Designing a minibinder against a flavodoxin domain-containing protein

The surface this binder covers is a helical stretch of the target, with exposed hydrophobic side chains, a few charged ones and loops alongside. The target is a flavodoxin domain-containing protein from Candidatus Collinsella stercoripullorum, and the sequence may represent just one of its domains. All structures and outcomes here are computed, and none comes from an assay.

Target sequence: MNDTLVVYESKYGGTVTYIDLLARSLPFDVMRLRELKRQRSLPHRTVVLASGVYAGRIAAAAALAKHADLLAGKRVLVLAVGASEPGEEVERQLREANLAPDHLDVPLFYARGAYDEGSFKLPDRIACRALRAVVRGKDPSELDPGMRALASVTGSRADWTDPRYLDPLIRALRG

Starting binder, 63 residues: MEEEYKKFRKKLLEKLKEGRELTEKDVIELFSLVPDEKTFEELMKKYGPKDPEIINFLMKYVR

A model of the two together, with the target as the first chain:
Amino acid sequence: MNDTLVVYESKYGGTVTYIDLLARSLPFDVMRLRELKRQRSLPHRTVVLASGVYAGRIAAAAALAKHADLLAGKRVLVLAVGASEPGEEVERQLREANLAPDHLDVPLFYARGAYDEGSFKLPDRIACRALRAVVRGKDPSELDPGMRALASVTGSRADWTDPRYLDPLIRALRG
Amino acid sequence: MEEEYKKFRKKLLEKLKEGRELTEKDVIELFSLVPDEKTFEELMKKYGPKDPEIINFLMKYVR
Repeated sequence: MNDTLVVYESKYGGTVTYIDLLARSLPFDVMRLRELKRQRSLPHRTVVLASGVYAGRIAAAAALAKHADLLAGKRVLVLAVGASEPGEEVERQLREANLAPDHLDVPLFYARGAYDEGSFKLPDRIACRALRAVVRGKDPSELDPGMRALASVTGSRADWTDPRYLDPLIRALRG
Repeated sequence: MEEEYKKFRKKLLEKLKEGRELTEKDVIELFSLVPDEKTFEELMKKYGPKDPEIINFLMKYVR
């Protein structure tokens, strides 16, 4: 039994990839997000809520409200995996969208994952294709970092996975 | 083609403004307004760059 639990949801595999990478640095137990509803209690003192970013939402962060009783008294951290280039603006927007006012102290870490439209479920593929089409029609000088990432994807696929994105989370878990 | 974009845009924005993940039902409804996926992409490429509202909500969705 480890002191840290990683609770995760991984729609397209990017979050699982980062969980595998994290396991190279420290021990933890793992649980799928959907299994939390079956738990009466958790023995772990630290919980990492990890999932991809979809529609601005980090599915695992919903556990902060939905499973507040299970998480009470524990150190909770959030790991978000997304396609946008990391930066203060992306992280601010994610915190605002996913952390209620009483959870603003919860640390949120961002790791850049992969983009593969061919593997997306149809609704997500449609939204991404729409935005990519718009970006291709825009003046390059008007592109923000997220748009530039989409413009740079050749053949609808890119992989920005880098284990160094986990360094801040690893430091937080070790401190 | 502009009229097709306006109809598609209106429906897409309605769904994006709900702030949730799109569903398969949403896709069926959206694609009832265009003949195929290629036409959809051509409309977004031609008219989307001049449409700040659609850009804003698509960026929110993809992030």

At the outset, the binder's second helix meets target L122, P123 and I126. Its third helix lies against target A130 and V134 and offers acidic side chains to target R129, while its fourth reaches target A127, L131 and M147. Each design adds mutations to the reference, meaning the best design so far, which is initially the starting binder. Mutations are always in the binder, and the residues they contact are the target's.

The first design combines F31Q and R63Q. Binder F31 rests on target I126, and R63, at the chain's end, grazes target V53 and G56. Checked in silico, the pair looks like an upgrade and becomes the reference. Q31 only brushes I126, while Q63 lightly touches a patch that includes target V53, A83, S84 and Q93. Losing a positive charge may suit that largely uncharged patch, but either mutation could be responsible.

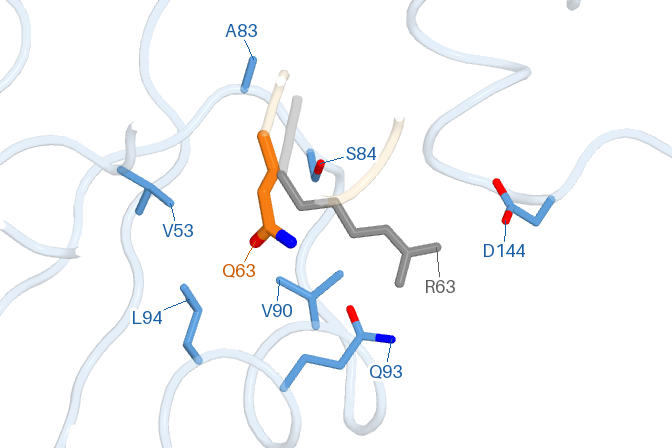
R63Q near target V53, A83, S84 and Q93, with the old side chain gray, the new one orange and target residues blue. Only one of the repeated predictions is pictured each time, with dashes for its possible hydrogen bonds; a bond that most other predictions lack is treated as absent in the text.

Next come G19Q, at a loop position with no lasting target contact, and F40M, where the ring sits on target A130. Swapped into the reference, they are predicted to impair binding severely and are dropped. The binder can no longer be placed reliably. Flexible methionine may be a poor substitute for a flat ring, or the loop may need glycine's backbone freedom.

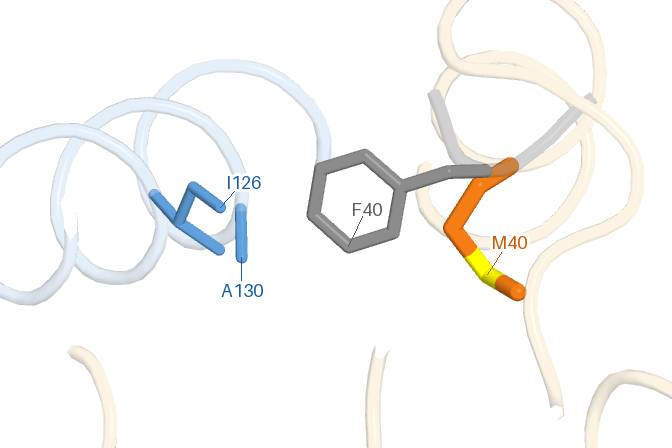
F40M beside target I126 and A130, with the variant laid onto the earlier design's pose.

I28K changes a residue that stays clear of the target, and P49G removes a proline lying against target V134, G137 and K138. On a quick computational pass they seem to help binding, and both are kept. K28 makes no regular contact, but G49 forms a backbone hydrogen bond to K138, perhaps allowed by a more flexible loop. Binder K60 and Q63 gain contacts with target A55 and G82, respectively, while binder M44 loses target V134. The credit cannot be divided.

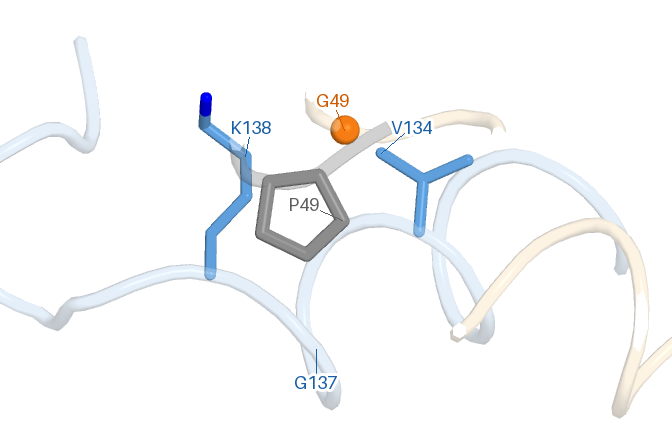
P49G beside target V134, G137 and K138.

M44K replaces a third-helix methionine that touches target A130. Checked in silico, it looks like a major downgrade and is discarded. The binder adopts a different pose, in which K44 has no stable partner on the target. The likely reason is the cost of burying a charge against a nonpolar surface.

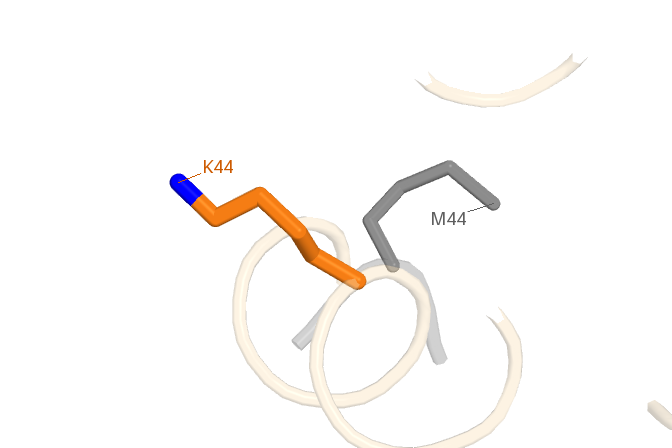
M44K, with the old binder laid onto the new pose and no target residue close enough to draw.

I55V and L58W alter the fourth helix, where I55 meets target V134 and M147, and L58 nestles among target A127, A130 and L131. Swapped in, they sharply weaken predicted binding, so the reference stands. No dependable pose emerges. Tryptophan may be too large for the space leucine fills, and valine may fall short of isoleucine's partners.

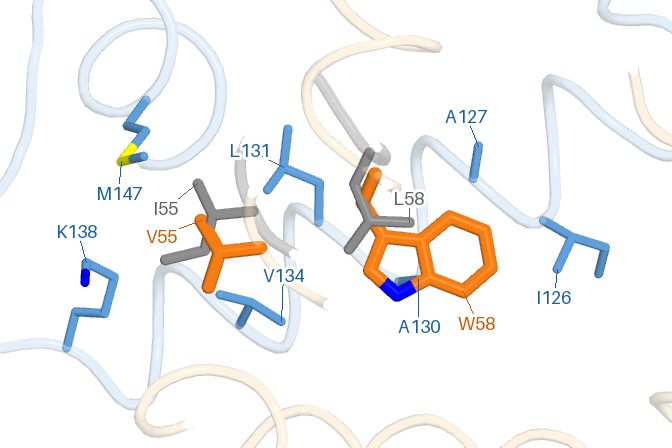
L58W and I55V near target A127, A130, L131, V134 and M147.

The next design pairs F40Y with E41Q. Binder F40 covers target I126 and A130, while E41 forms salt bridges with target R129 and R136 and touches A133. A quick pass predicts that the pair hurts binding badly, and it is set aside. The binder's placement becomes uncertain. Tyrosine would bring a hydroxyl into a hydrophobic contact and glutamine would remove the charge facing the arginines, so either could be costly.

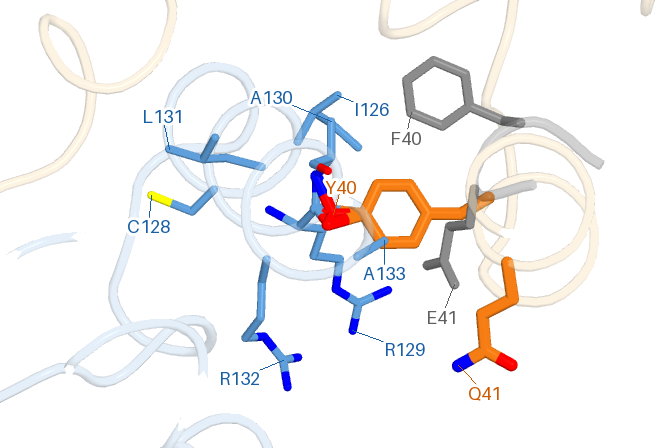
F40Y and E41Q near target I126, R129, A130 and A133.

V27A shortens a second-helix side chain that touches target L122, P123 and I126. Checked in silico, it looks like an upgrade and is carried forward. A27 keeps L122 and P123, while binder M59 and V62 gain target M147 and G146, respectively. Binder E24 loses target L122, binder K45 loses target R136, and the G49 hydrogen bond disappears. The smaller side chain may let the binder settle in a way that favors its fourth helix and tail.

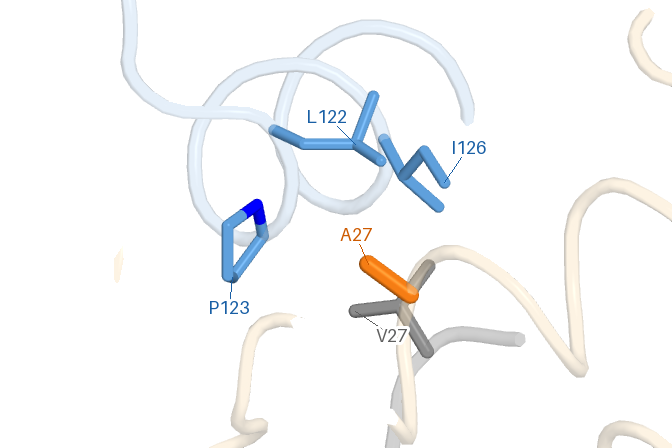
V27A beside target L122, P123 and I126.

E4M lies away from the interface, and its companion E41D shortens a glutamate that now rests on target A133. Swapped into the reference, they impair predicted binding and are not kept. M4 stays off the target, and D41 forms a salt bridge with R129. Binder E21 pairs with target K11 but also approaches the like-charged target D124. Binder L22 gains target P123, while binder Y61 and V62 lose target D124 and G146. The repulsion and lost packing may outweigh the gains.

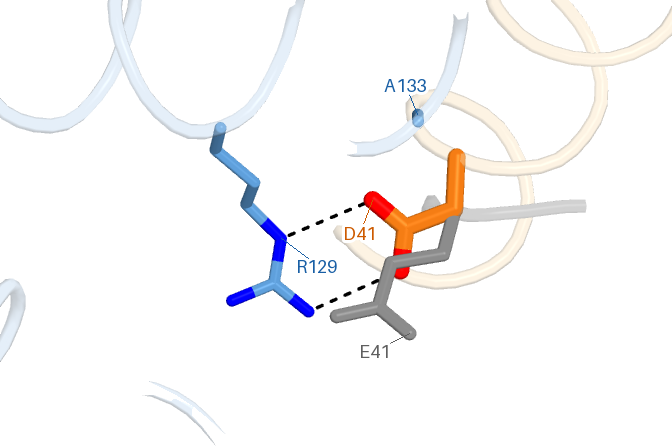
E41D beside target R129 and A133.

G49P and Q63R restore two starting residues. Binder G49 skims target V134 and K138, and Q63 leans on target Y54. A quick pass predicts much weaker binding, so neither is adopted. P49 contacts target G137 and K138, but R63 only grazes Y54 and its surroundings, and binder V62 loses target G146. Arginine may unsettle the tail, which would fit the earlier design containing R63Q, although neither comparison isolates it.

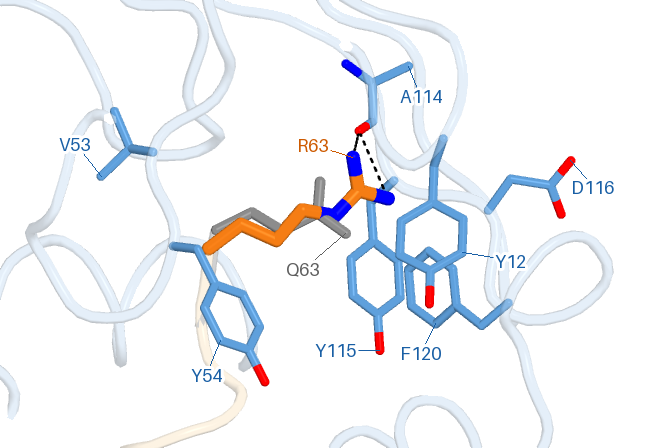
Q63R near target Y12, V53, Y54 and Y115.

F40G and L58I change the ring over target I126 and A130 and the leucine among target A127, A130 and L131. Checked in silico, they look like a steep downgrade and are rejected. No binding arrangement is predicted with confidence. Glycine removes the side chain and tends to destabilize helices, while isoleucine branches closer to the backbone than leucine and may fit poorly.

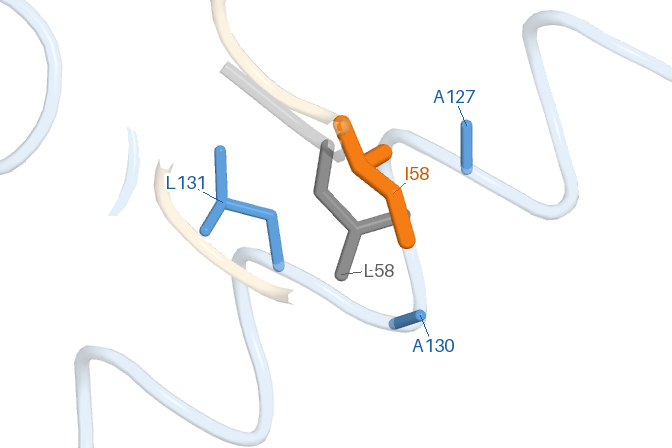
L58I near target A127, A130 and L131, with the variant laid onto the earlier design's pose.

Q31M and Y61D follow. Binder Q31 now lies against target I126, and Y61 against target D124 and A127. Swapped in, they are expected to impair binding greatly, and the reference is unchanged. The binder finds no convincing position. Y61D is the more natural suspect, since it would trade a ring for a negative charge beside D124, but it is not tested alone.

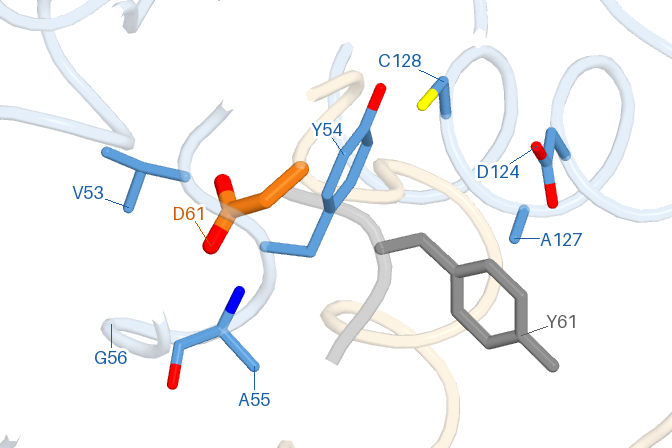
Y61D near target D124 and A127, with the variant laid onto the earlier design's pose.

Another design combines L22R, K60I and V62I. Binder L22 brushes target P123 and A127, and K60 brushes target Y54 and A55. Binder V62 touches target G146 and makes a backbone-to-backbone hydrogen bond with A55. On a quick pass, predicted binding falls far, and all three are dropped. Without a trustworthy pose, the contacts cannot tell us which mutation matters.

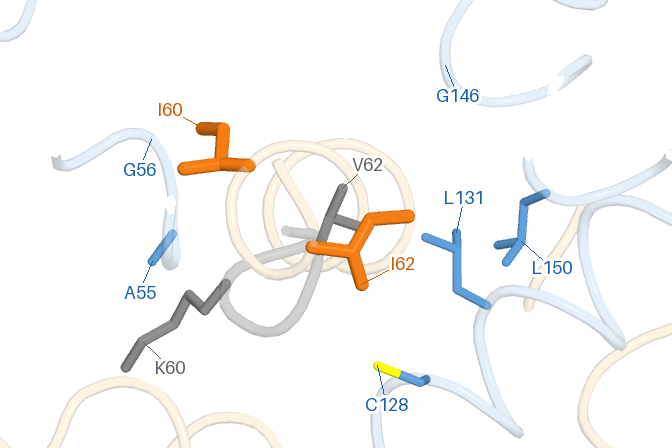
V62I and K60I near target A55, L131, G146 and L150.

G49N adds a polar side chain where glycine lightly touches target V134 and K138. Checked in silico, it looks like a downgrade and is left behind. Yet N49 rests on target G137 and hydrogen-bonds to its backbone, and binder K45 regains target R136. These contacts do not explain the result, a reminder that a new hydrogen bond need not improve a design.

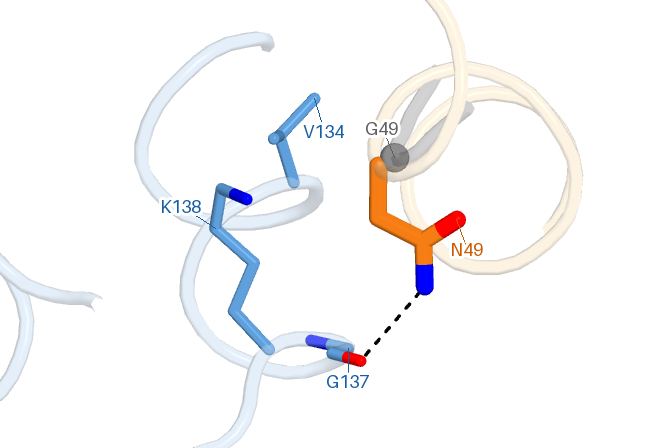
G49N beside target V134, G137 and K138.

G49P returns, this time with V62L. Binder G49 has only its faint contacts with target V134 and K138, while V62 touches target G146 and bonds to the A55 backbone. Swapped into the reference, the pair boosts predicted binding and is kept. P49 lies against target V134, G137 and K138. L62 preserves valine's contacts and extends to target L131 and L150. Its longer reach into this hydrophobic patch is a plausible cause, especially as proline has appeared in both better and worse designs.

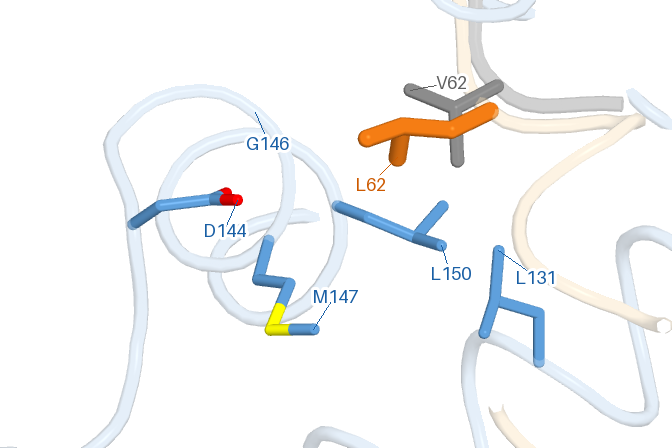
V62L among target L131, G146, M147 and L150.

M44L exchanges the methionine on target A130 for another hydrophobic residue. A quick pass predicts that it hurts binding severely, and it is not retained. The complex has no reliable pose. Branched leucine may be harder to accommodate than flexible methionine among these particular neighbors.

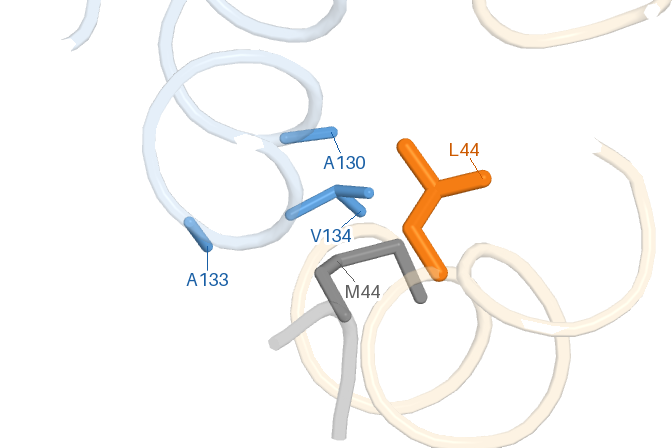
M44L near target A130, A133 and V134.

K7R changes a first-helix lysine that does not engage the target. Checked in silico, it looks like a wash, and the reference stays. R7 also remains off the interface, so keeping the same charge there probably changes little.

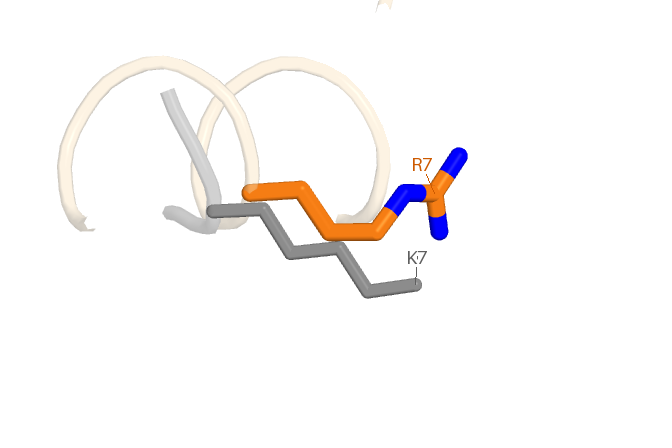
K7R, with no target residue close enough to draw.

V34I, at a loop position without a regular target contact, is tried with M44L, again replacing the methionine on target A130. Swapped in, they greatly impair predicted binding and are discarded. The pose is again unresolved, so V34I does not appear to compensate for the leucine.

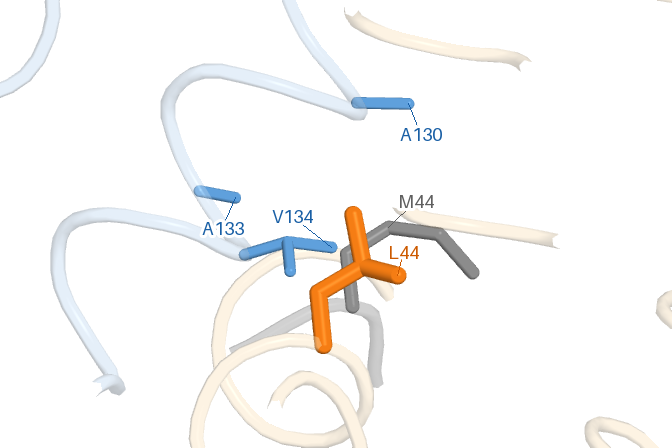
M44L near target A130, A133 and V134, with the variant laid onto the earlier design's pose.

M44L is then combined with L16S and E41D. Binder L16 is off the interface, E41 only grazes target R129 and A133, and M44 sits on target A130. On a quick computational pass the trio seems to help binding, and it becomes the reference. S16 stays off the target, D41 forms a salt bridge with R129, and L44 covers both A130 and V134. Binder E37 and F40 also gain target R129 and I126, respectively. The shorter acid may seat the helix so that leucine fits, though L16S could contribute. Both E41D and M44L appeared in poorer designs, so their value seems to depend on context.

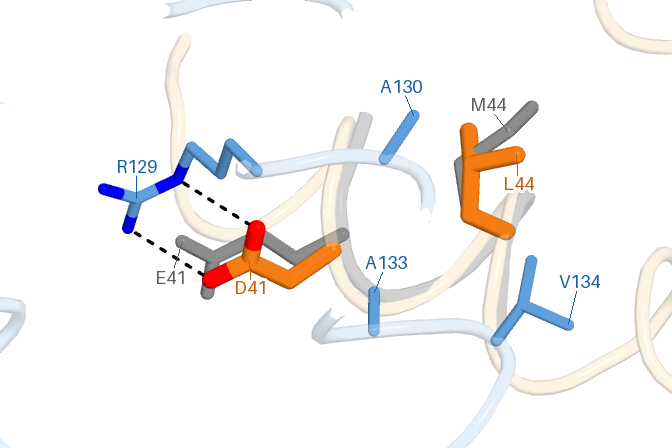
M44L and E41D beside target R129, A130, A133 and V134.

L44F, Y61F and L62F introduce phenylalanines. Binder L44 touches target A130 and V134, and Y61 touches target D124 and A127. Binder L62 meets target L131, G146 and L150 and bonds to the A55 backbone. Checked in silico, the set looks like a downgrade and is not kept. F44 and F61 retain the same partners. F62 adds target A83 and Y115 but loses the backbone hydrogen bond, and binder L22, Q31 and Q63 gain contacts elsewhere. The extra bulk may shift the tail at a cost that the added contacts do not repay.

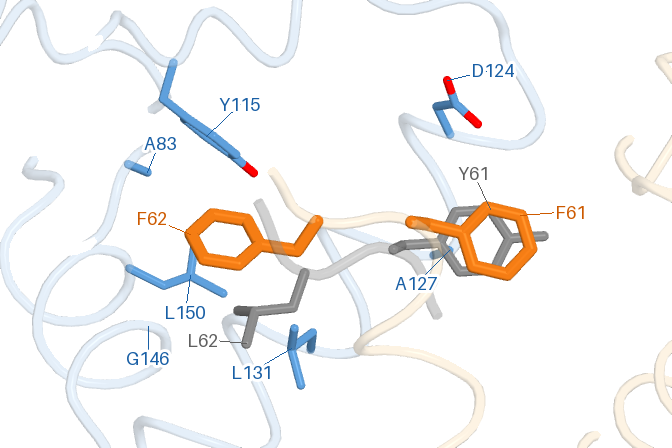
L62F and Y61F near target A83, Y115, D124, A127, L131 and L150.

The best design overall is the reference established by L16S, E41D and M44L. It also carries V27A, I28K, F31Q, V62L and R63Q, with proline restored at position 49. It is predicted to bind far better than the starting binder, and its interface is modelled with confidence.

Final binder: MEEEYKKFRKKLLEKSKEGRELTEKDAKELQSLVPDEKTFDELLKKYGPKDPEIINFLMKYLQ

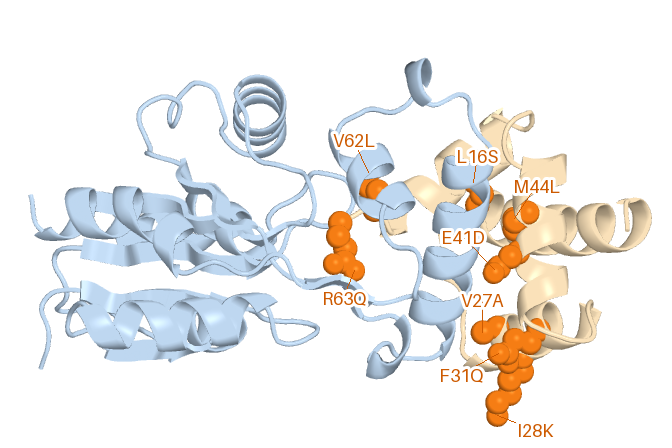
The whole final complex, with the target pale blue, the binder pale orange and side chains that differ from the start as orange spheres.

For this target, the predictions favor closely fitted hydrophobic side chains along the exposed helix. Binder F40, L44, I55, L58 and M59 together cover target I126, A127, A130, L131, V134 and M147. Every design that replaces F40 or L58 fares far worse, although each carries another mutation too. Position 44 favors a nonpolar residue, with leucine succeeding only alongside L16S and E41D. At the edges, the predictions favor a small residue at binder position 27 near target L122, acids at 37 and 41 facing target R129, and proline or glycine at 49. Near the chain's end they favor Y61 over target D124 and A127, L62 reaching target L131 and L150 with its backbone bonded to target A55, and neutral Q63 beside target Y54.

The clearest things to avoid are lysine at binder position 44 and asparagine at 49, each predicted to be harmful by itself. Combined mutations also argue, less directly, against neutralizing position 41, placing an acid at 61, restoring arginine at 63, or crowding the hydrophobic contacts with larger rings.